The site on this helix-turn-helix domain-containing protein from Stenotrophomonas posed a mixed chemical problem. Its helices placed charged side chains beside hydrophobic ones, and the connecting loop exposed hydroxyls and backbone groups. A nanobody had to cover the greasy surface without stranding the polar groups.

Target sequence: MLTEFGKALRKLRIDFSLTLGGLGELLGVSAAFLSAVETGRKPVPSNLLAKLQSQLPIGQETLRSLEVAAAKQMNEVVVGLGSQRNDRARELAVAFARRFDTMDAEEVEKMFAQLDKLK

Starting nanobody: EVQLVESGGGLVQPGGSLTLSCAASGFTYSIDIMAWYRQAPGKKRELVAGIDDDGYTGYADSVKGRFTISRDNAKNSVYLQMNSLRAEDTAVYYCAAVRDDPSRGGRSKRYWGQGTLVTVSS

A model of the two together, with the target as the first chain:
């Protein structure tokens, strides 16, 4: 049975006429690993969506759908700090990571509201 | 020997309908994706619609709502119902089958039919 992300990934593959093996070639992973991701036996890797976007001309609506589904099936999200030169921003990322596990639903919604303002 | 044979092309007036069929033979393993592509004169071949062996479908934006792809796995056949046809749909339509090829270490391989001409003209 496919997870929510698995269904979205399957549709993406069909939209680009790619088998599991074909997508694996583009992403540098095995078909077996992708099958496990589609069925929920493995989490979605933190860099998978970025790799997909770099290899395929994915529309924004499709990308958003994939992001929502992936969040339900990730063990971690990685924020790379190597290109960030603002020390306060680097401090913010570390502070956010410390607080994330203990955020309740109200705090999460407040954070979404703040992120929406940055658009 | 792997063969994909299209049929159903022809001349049709704008607003009309046409059904394309494609039969695949010679495959020793199931076909993962069957699809329709089209190529108009002077343009690159483009994907029109695809369907996997579980019935999941995908469509080009230009044909959504007008074209329907369907598949009969028992017959290894794929169909394209084309409605509300427009002059811009004029092209040679190609059937394609995609599967992971054991002789290439499981890497994907795409097979093509010879094409069937669809002309939409008054």
């Amino acid at each position: 049975m496919l997870t929510e992300f698995g269904k979205a990934l399957r549709k993406l593959r069909i939209d680009f006429s790619l088998t599991l093996g074909g997508l694996g070639e583009l992403l540098g992973v095995s078909a077996a690993f992708l099958s496990a991701v589609e069925t929920g036996r493995k989490p979605v890797p933190s860099n998978l969506l970025a790799k997909l976007q770099s290899q395929l001309p994915i529309g924004q609506e499709t990308l958003r759908s994939l992001e929502v589904a992936a969040a339900k099936q990730m063990n971690e999200v990685v924020v790379g700090l190597g290109s960030q030169r603002n020390d306060r921003a680097r401090e913010l990322a570390v502070a956010f990571a410390r607080r994330f596990d203990t955020m309740d639903a109200e705090e999460v919604e407040k954070m979404f509201a703040q992120l929406d303002k940055l658009k | 020997e792997v063969q994909l044979v299209e049929s159903g092309g022809g001349l049709v007036q704008p607003g009309g309908s046409l059904t394309l069929s494609c039969a695949a033979s010679g495959f020793t393993y199931s076909i993962d994706i069957m699809a329709w592509y089209r190529q108009a004169p002077g343009k690159k071949r483009e994907l029109v619609a695809g369907i996997d062996d579980d019935g999941y479908t995908g469509y080009a934006d230009s044909v959504k709502g007008r074209f329907t792809i369907s598949r009969d796995n028992a017959k290894n056949s794929v169909y394209l119902q084309m409605n509300s046809l427009r002059a811009e749909d004029t092209a040679v339509y190609y059937c394609a089958a995609v599967r992971d090829d054991p002789s290439r270490g499981g890497r994907s391989k795409r097979y093509w039919g010879q094409g069937t001409l669809v002309t939409v003209s008054s």

Both chains are numbered sequentially, not by an antibody scheme. Every complex was modeled and every outcome predicted, with nothing measured.

## Round 1: D32E

In the binder's CDR1, D32 rested against target T19. Lengthening it to glutamate raised computed binding, and the variant became the current lead. E32 kept that contact while adding a salt bridge to target R13 and a hydrogen bond to the target's L20 backbone. The extra methylene probably brought the carboxylate within reach.

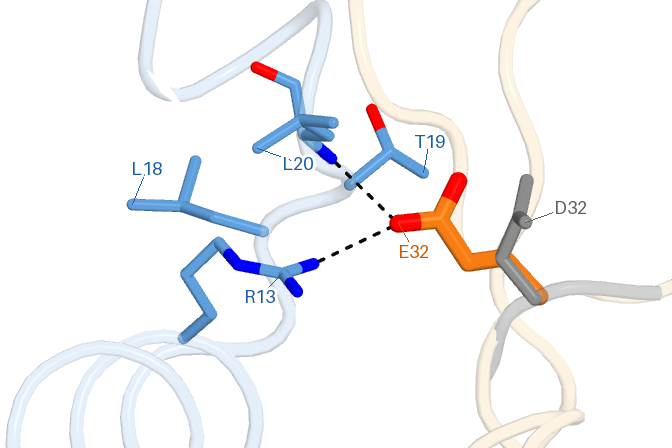
D32E is shown with the old side chain in gray, the new one in orange, and target R13, L18, T19 and L20 in blue. In every panel, a dashed line is a polar contact in that particular model; a bond that most other predictions lack is treated as absent in the text.

## Round 2: E32N

Asparagine next replaced E32, the partner of target R13, T19 and L20. The variant scored far below the current lead. No reliable pose emerged, but a shorter, neutral side chain would presumably lack both the reach and the charge.

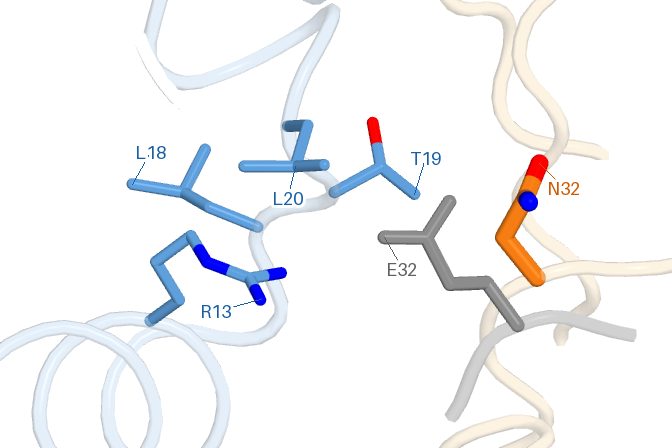
E32N appears beside target R13, L18, T19 and L20.

## Round 3: V98H and R99T

Two CDR3 residues changed: V98, which lay against target S17, and R99, which grazed target T19. Computed binding held steady, and neither mutation was kept. H98 and T99 made much the same contacts as their predecessors, which may explain the tie.

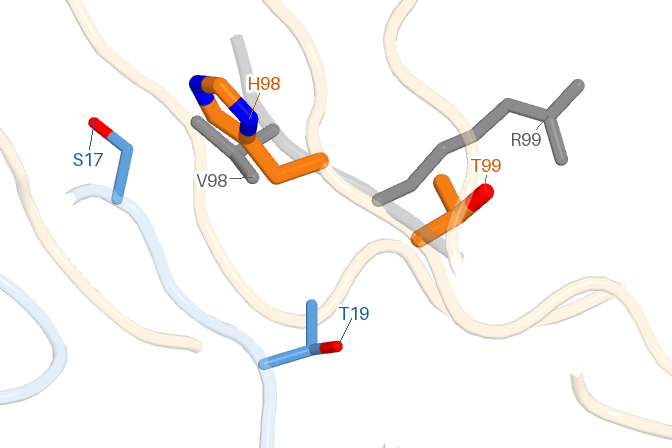
V98H and R99T are shown with target S17 and T19.

## Round 4: D100P and R110E

Before these CDR3 mutations, D100 hydrogen-bonded to target T19 and R110 to target S17. The pair scored level with the current lead and was set aside. Both bonds vanished, although P100 still touched target T19. A new bond from the binder's G106 backbone to that threonine may have compensated.

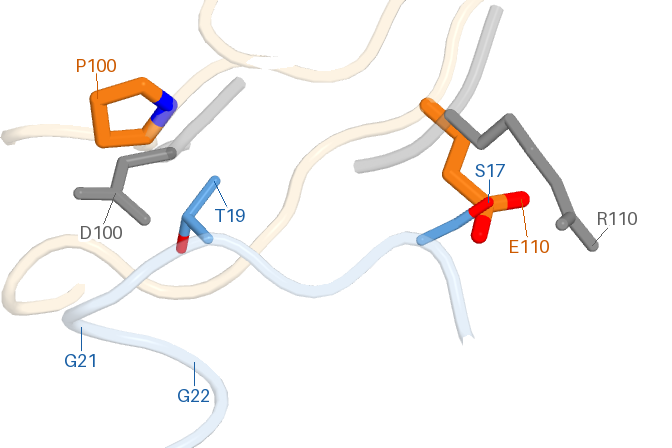
D100P and R110E appear with target S17, T19, G21 and G22.

## Round 5: V98S

Serine took the place of V98, which sat against target S17. Computed binding went down. S98 only brushed target S17 and T19, suggesting that the position needed the bulk of valine or histidine.

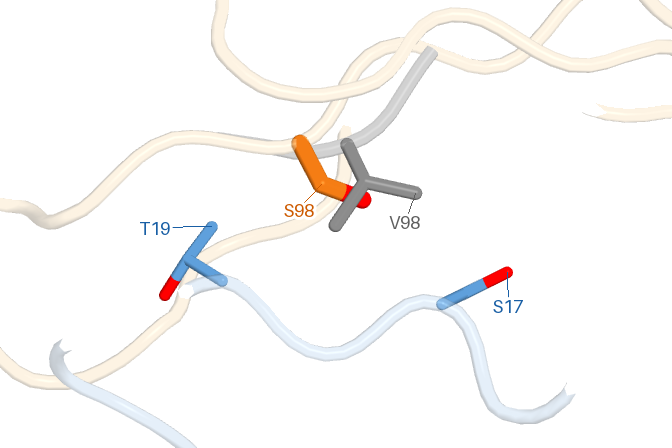
V98S is drawn beside target S17 and T19.

## Round 6: Y56P and R99H

This round mutated Y56 in CDR2, which leaned on target L2 and R10, along with R99 at the edge of target T19. The design scored far below the current lead and had no dependable pose. Proline may have removed aromatic packing and distorted CDR2, but the two mutations were not separated.

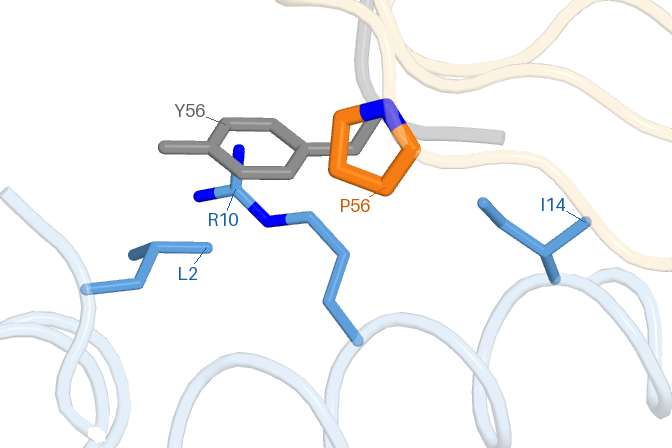
Y56P is shown with target L2, R10 and I14.

## Round 7: R99V

R99, only marginally in contact with target T19, became valine. Computed binding rose sharply, making this the current lead. V99 was just as peripheral. Elsewhere, the binder's R107 backbone gained a hydrogen bond to target E25, and binder L47 lost contact with target D15. These contacts did not explain so large a gain; valine may have favored a better CDR3 shape.

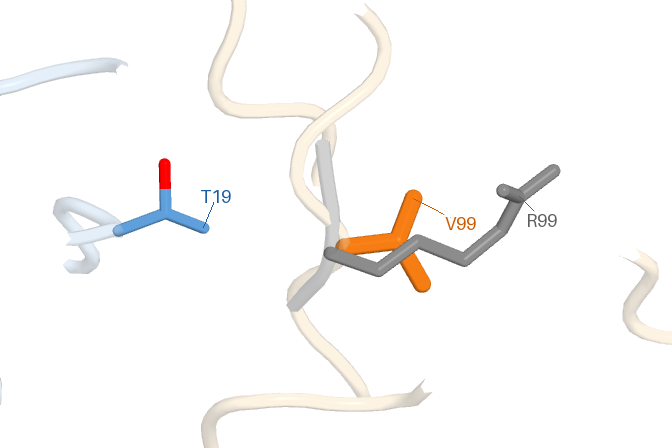
R99V appears next to target T19.

## Round 8: D100Y

Tyrosine replaced D100, a hydrogen-bond partner of target T19. The variant scored below the current lead. Y100 spread across target T19, G21, G22 and E25 and hydrogen-bonded to the last, but the threonine bond was lost, as was the bond from the binder's R107 backbone to target E25. The ring may have disturbed the loop's fit despite touching more residues.

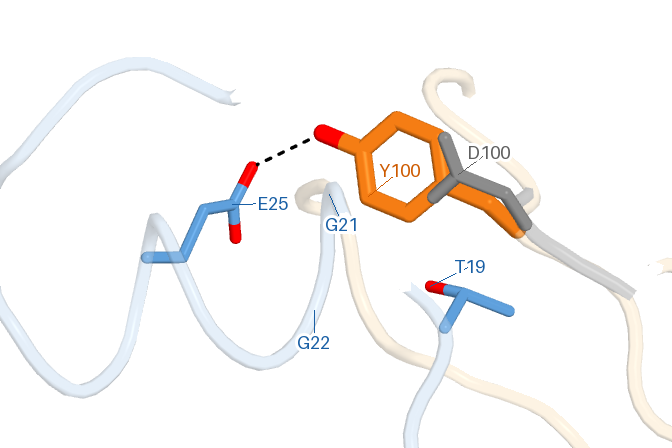
D100Y is shown with target T19, G21, G22 and E25.

## Round 9: G58W and S108Y

Aromatic residues replaced G58, which skimmed target I14, and S108, which touched target L18 and hydrogen-bonded to the side chain and backbone of target T19. Computed binding fell steeply, and the complex could not be modeled with confidence. Crowding by either ring, or loss of the serine's bonds, could have been responsible.

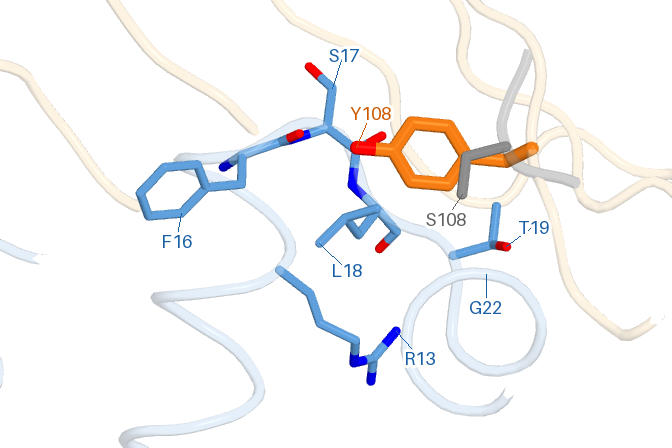
S108Y is overlaid on the earlier pose, near target S17, L18 and T19.

## Round 10: G50M

G50 in CDR2, scarcely touching target I14, became methionine. This scored far below the current lead, with no trustworthy pose. The position probably lacked room for a long side chain: a glycine with little contact need not mark an empty pocket.

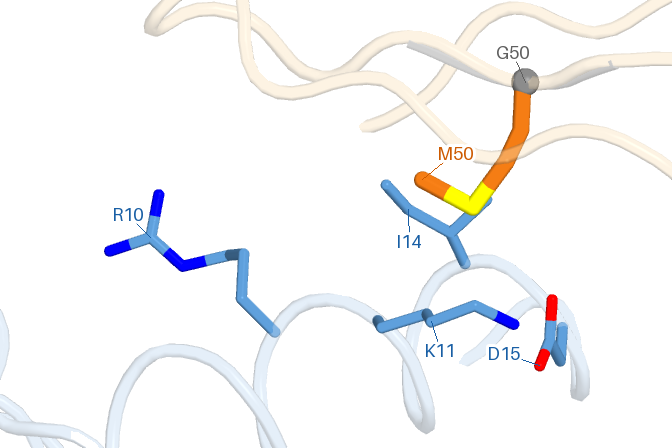
G50M is overlaid on the earlier pose, with target R10, K11, I14 and D15.

## Round 11: E32P

Proline was tried in place of E32, which engaged target R13, T19 and L20. Computed binding dropped sharply. P32 retained only the contact with target T19. Together with the aspartate and asparagine results, this pointed to the value of glutamate's salt bridge and hydrogen bond.

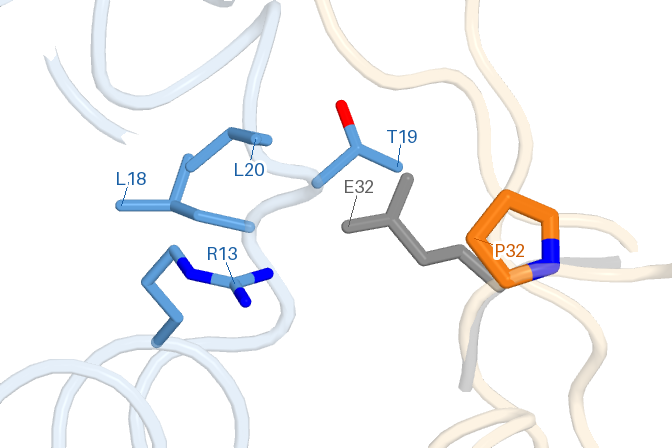
E32P is drawn with target R13, L18, T19 and L20.

## Round 12: G106L and R107L

Leucines replaced G106 and R107, whose backbones hydrogen-bonded to target E25; R107 also lay along target G21 and E25. Computed binding was essentially unchanged, so the current lead stayed. L106 found no stable contact, while L107 rested on target G22 and E25. The backbone bonds were apparently dispensable or offset by packing.

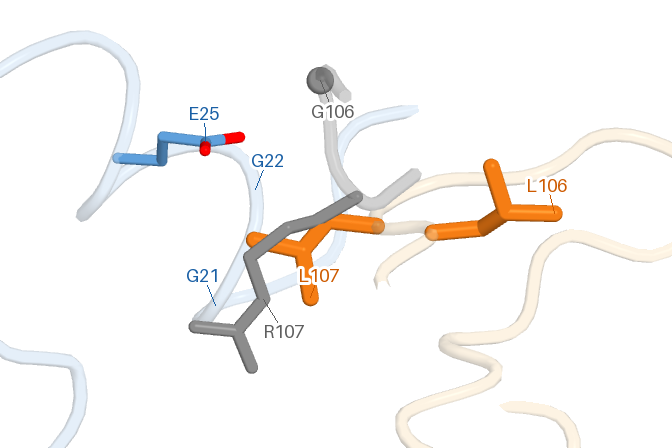
G106L and R107L appear with target G21, G22 and E25.

## Round 13: I33M and G50A

Both mutated residues faced target I14, which I33 in CDR1 pressed against and G50 hardly reached. The pair scored far below the current lead. M33 and A50 each gained contact with target S17, but binder V98 lost it, and binder E32 lost its bonds to target R13 and L20. Added bulk at either position may have shifted the nanobody off these anchors.

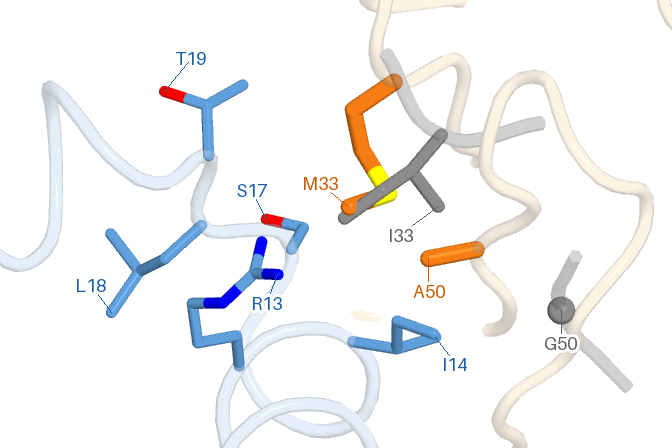
I33M and G50A are shown with target R13, I14, S17, L18 and T19.

## Round 14: D52L and G58S

In CDR2, leucine replaced D52, which formed a salt bridge with target R10, and serine replaced G58, at the fringe of target I14. Computed binding went up, and both mutations entered the current lead. L52 nestled against target R10 and I14, binder Y56 gained contact with that isoleucine, and S58 grazed target K11 and I14. Hydrophobic packing plausibly outweighed the lost salt bridge, although neither mutation was tested alone.

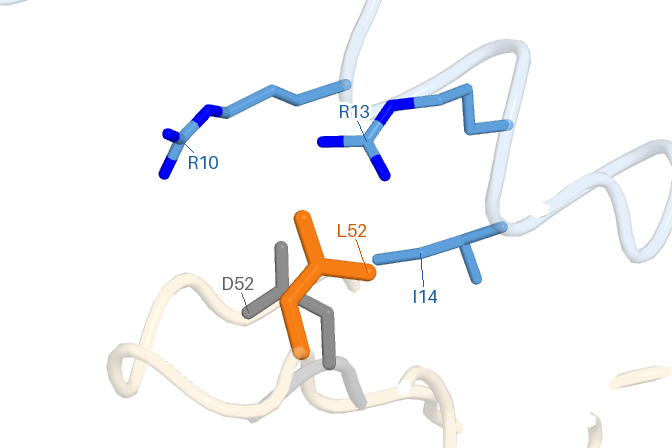
D52L appears beside target R10, R13 and I14.

## Round 15: R110E

R110, which touched and hydrogen-bonded to target S17, became glutamate, this time alone. The variant scored on a par with the current lead and was not adopted. E110 also bonded to that serine, suggesting that charge mattered little here; a hydroxyl can both donate and accept hydrogen bonds.

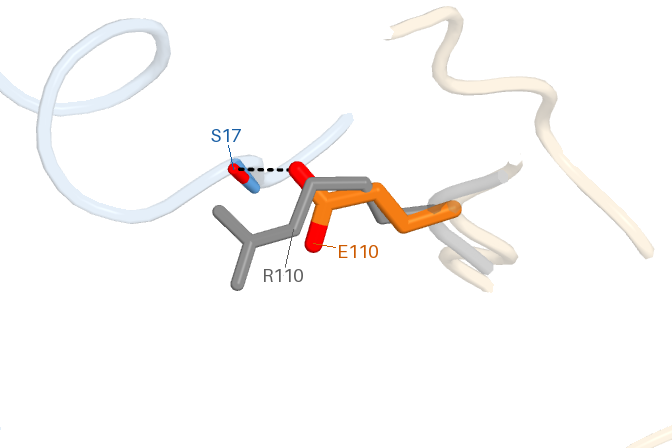
R110E is drawn next to target S17.

## Round 16: D54Y and S58R

Tyrosine replaced D54, a salt-bridge partner of target R10, and arginine replaced S58, in light contact with target K11 and I14. Computed binding declined. R58 lay against both and formed a salt bridge with target D15, but Y54 had no lasting contact, and some CDR1 and CDR3 contacts disappeared. The new ion pair perhaps failed to repay those losses.

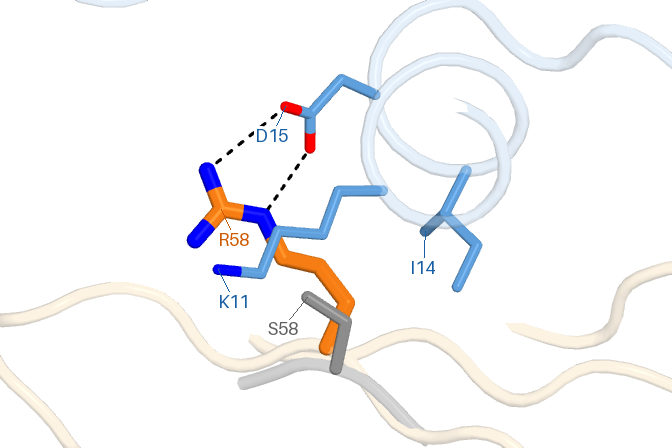
S58R is shown with target K11, I14 and D15.

## The final design and what the predictions favored

The best design carried D32E, D52L, G58S and R99V. It scored far above the start and had a confidently predicted interface.

Final nanobody: EVQLVESGGGLVQPGGSLTLSCAASGFTYSIEIMAWYRQAPGKKRELVAGILDDGYTSYADSVKGRFTISRDNAKNSVYLQMNSLRAEDTAVYYCAAVVDDPSRGGRSKRYWGQGTLVTVSS

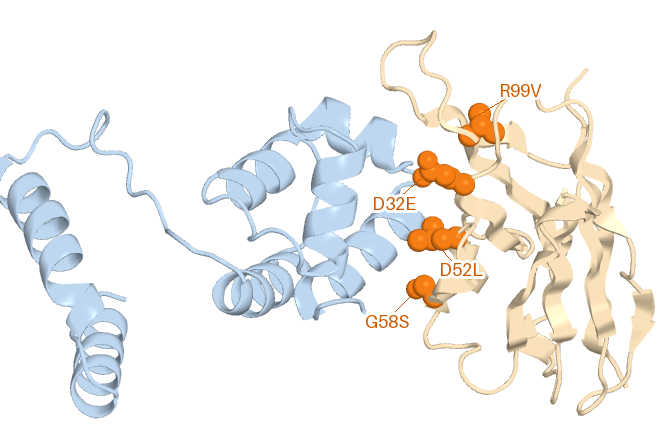
The final complex shows the target in pale blue and the binder in pale orange, with mutated side chains as orange spheres.

The predictions favored polar anchors around closely fitted packing. The clearest anchor was binder E32, a long acid reaching target R13 and the target's L20 backbone. Binder I33, L52 and Y56 covered target I14 with aliphatic and aromatic surface, while binder D54 kept an acid beside target R10. In CDR3, the compact polar residues D100 and S108 bonded to target T19, and V98 supplied bulk against target S17. Valine was strongly preferred to arginine at binder position 99, probably for indirect reasons, whereas positions 106, 107 and 110 tolerated change.

On the binder, the predictions argued against shortening or neutralizing E32, shrinking V98 to serine, or placing large side chains at 50 and 100. Proline at 56, methionine at 33, aromatic rings at 54 and 108, and bulk at 58 were also suspect, though tested only in pairs. Extra contacts generally did not improve computed binding when they came at the cost of existing polar anchors.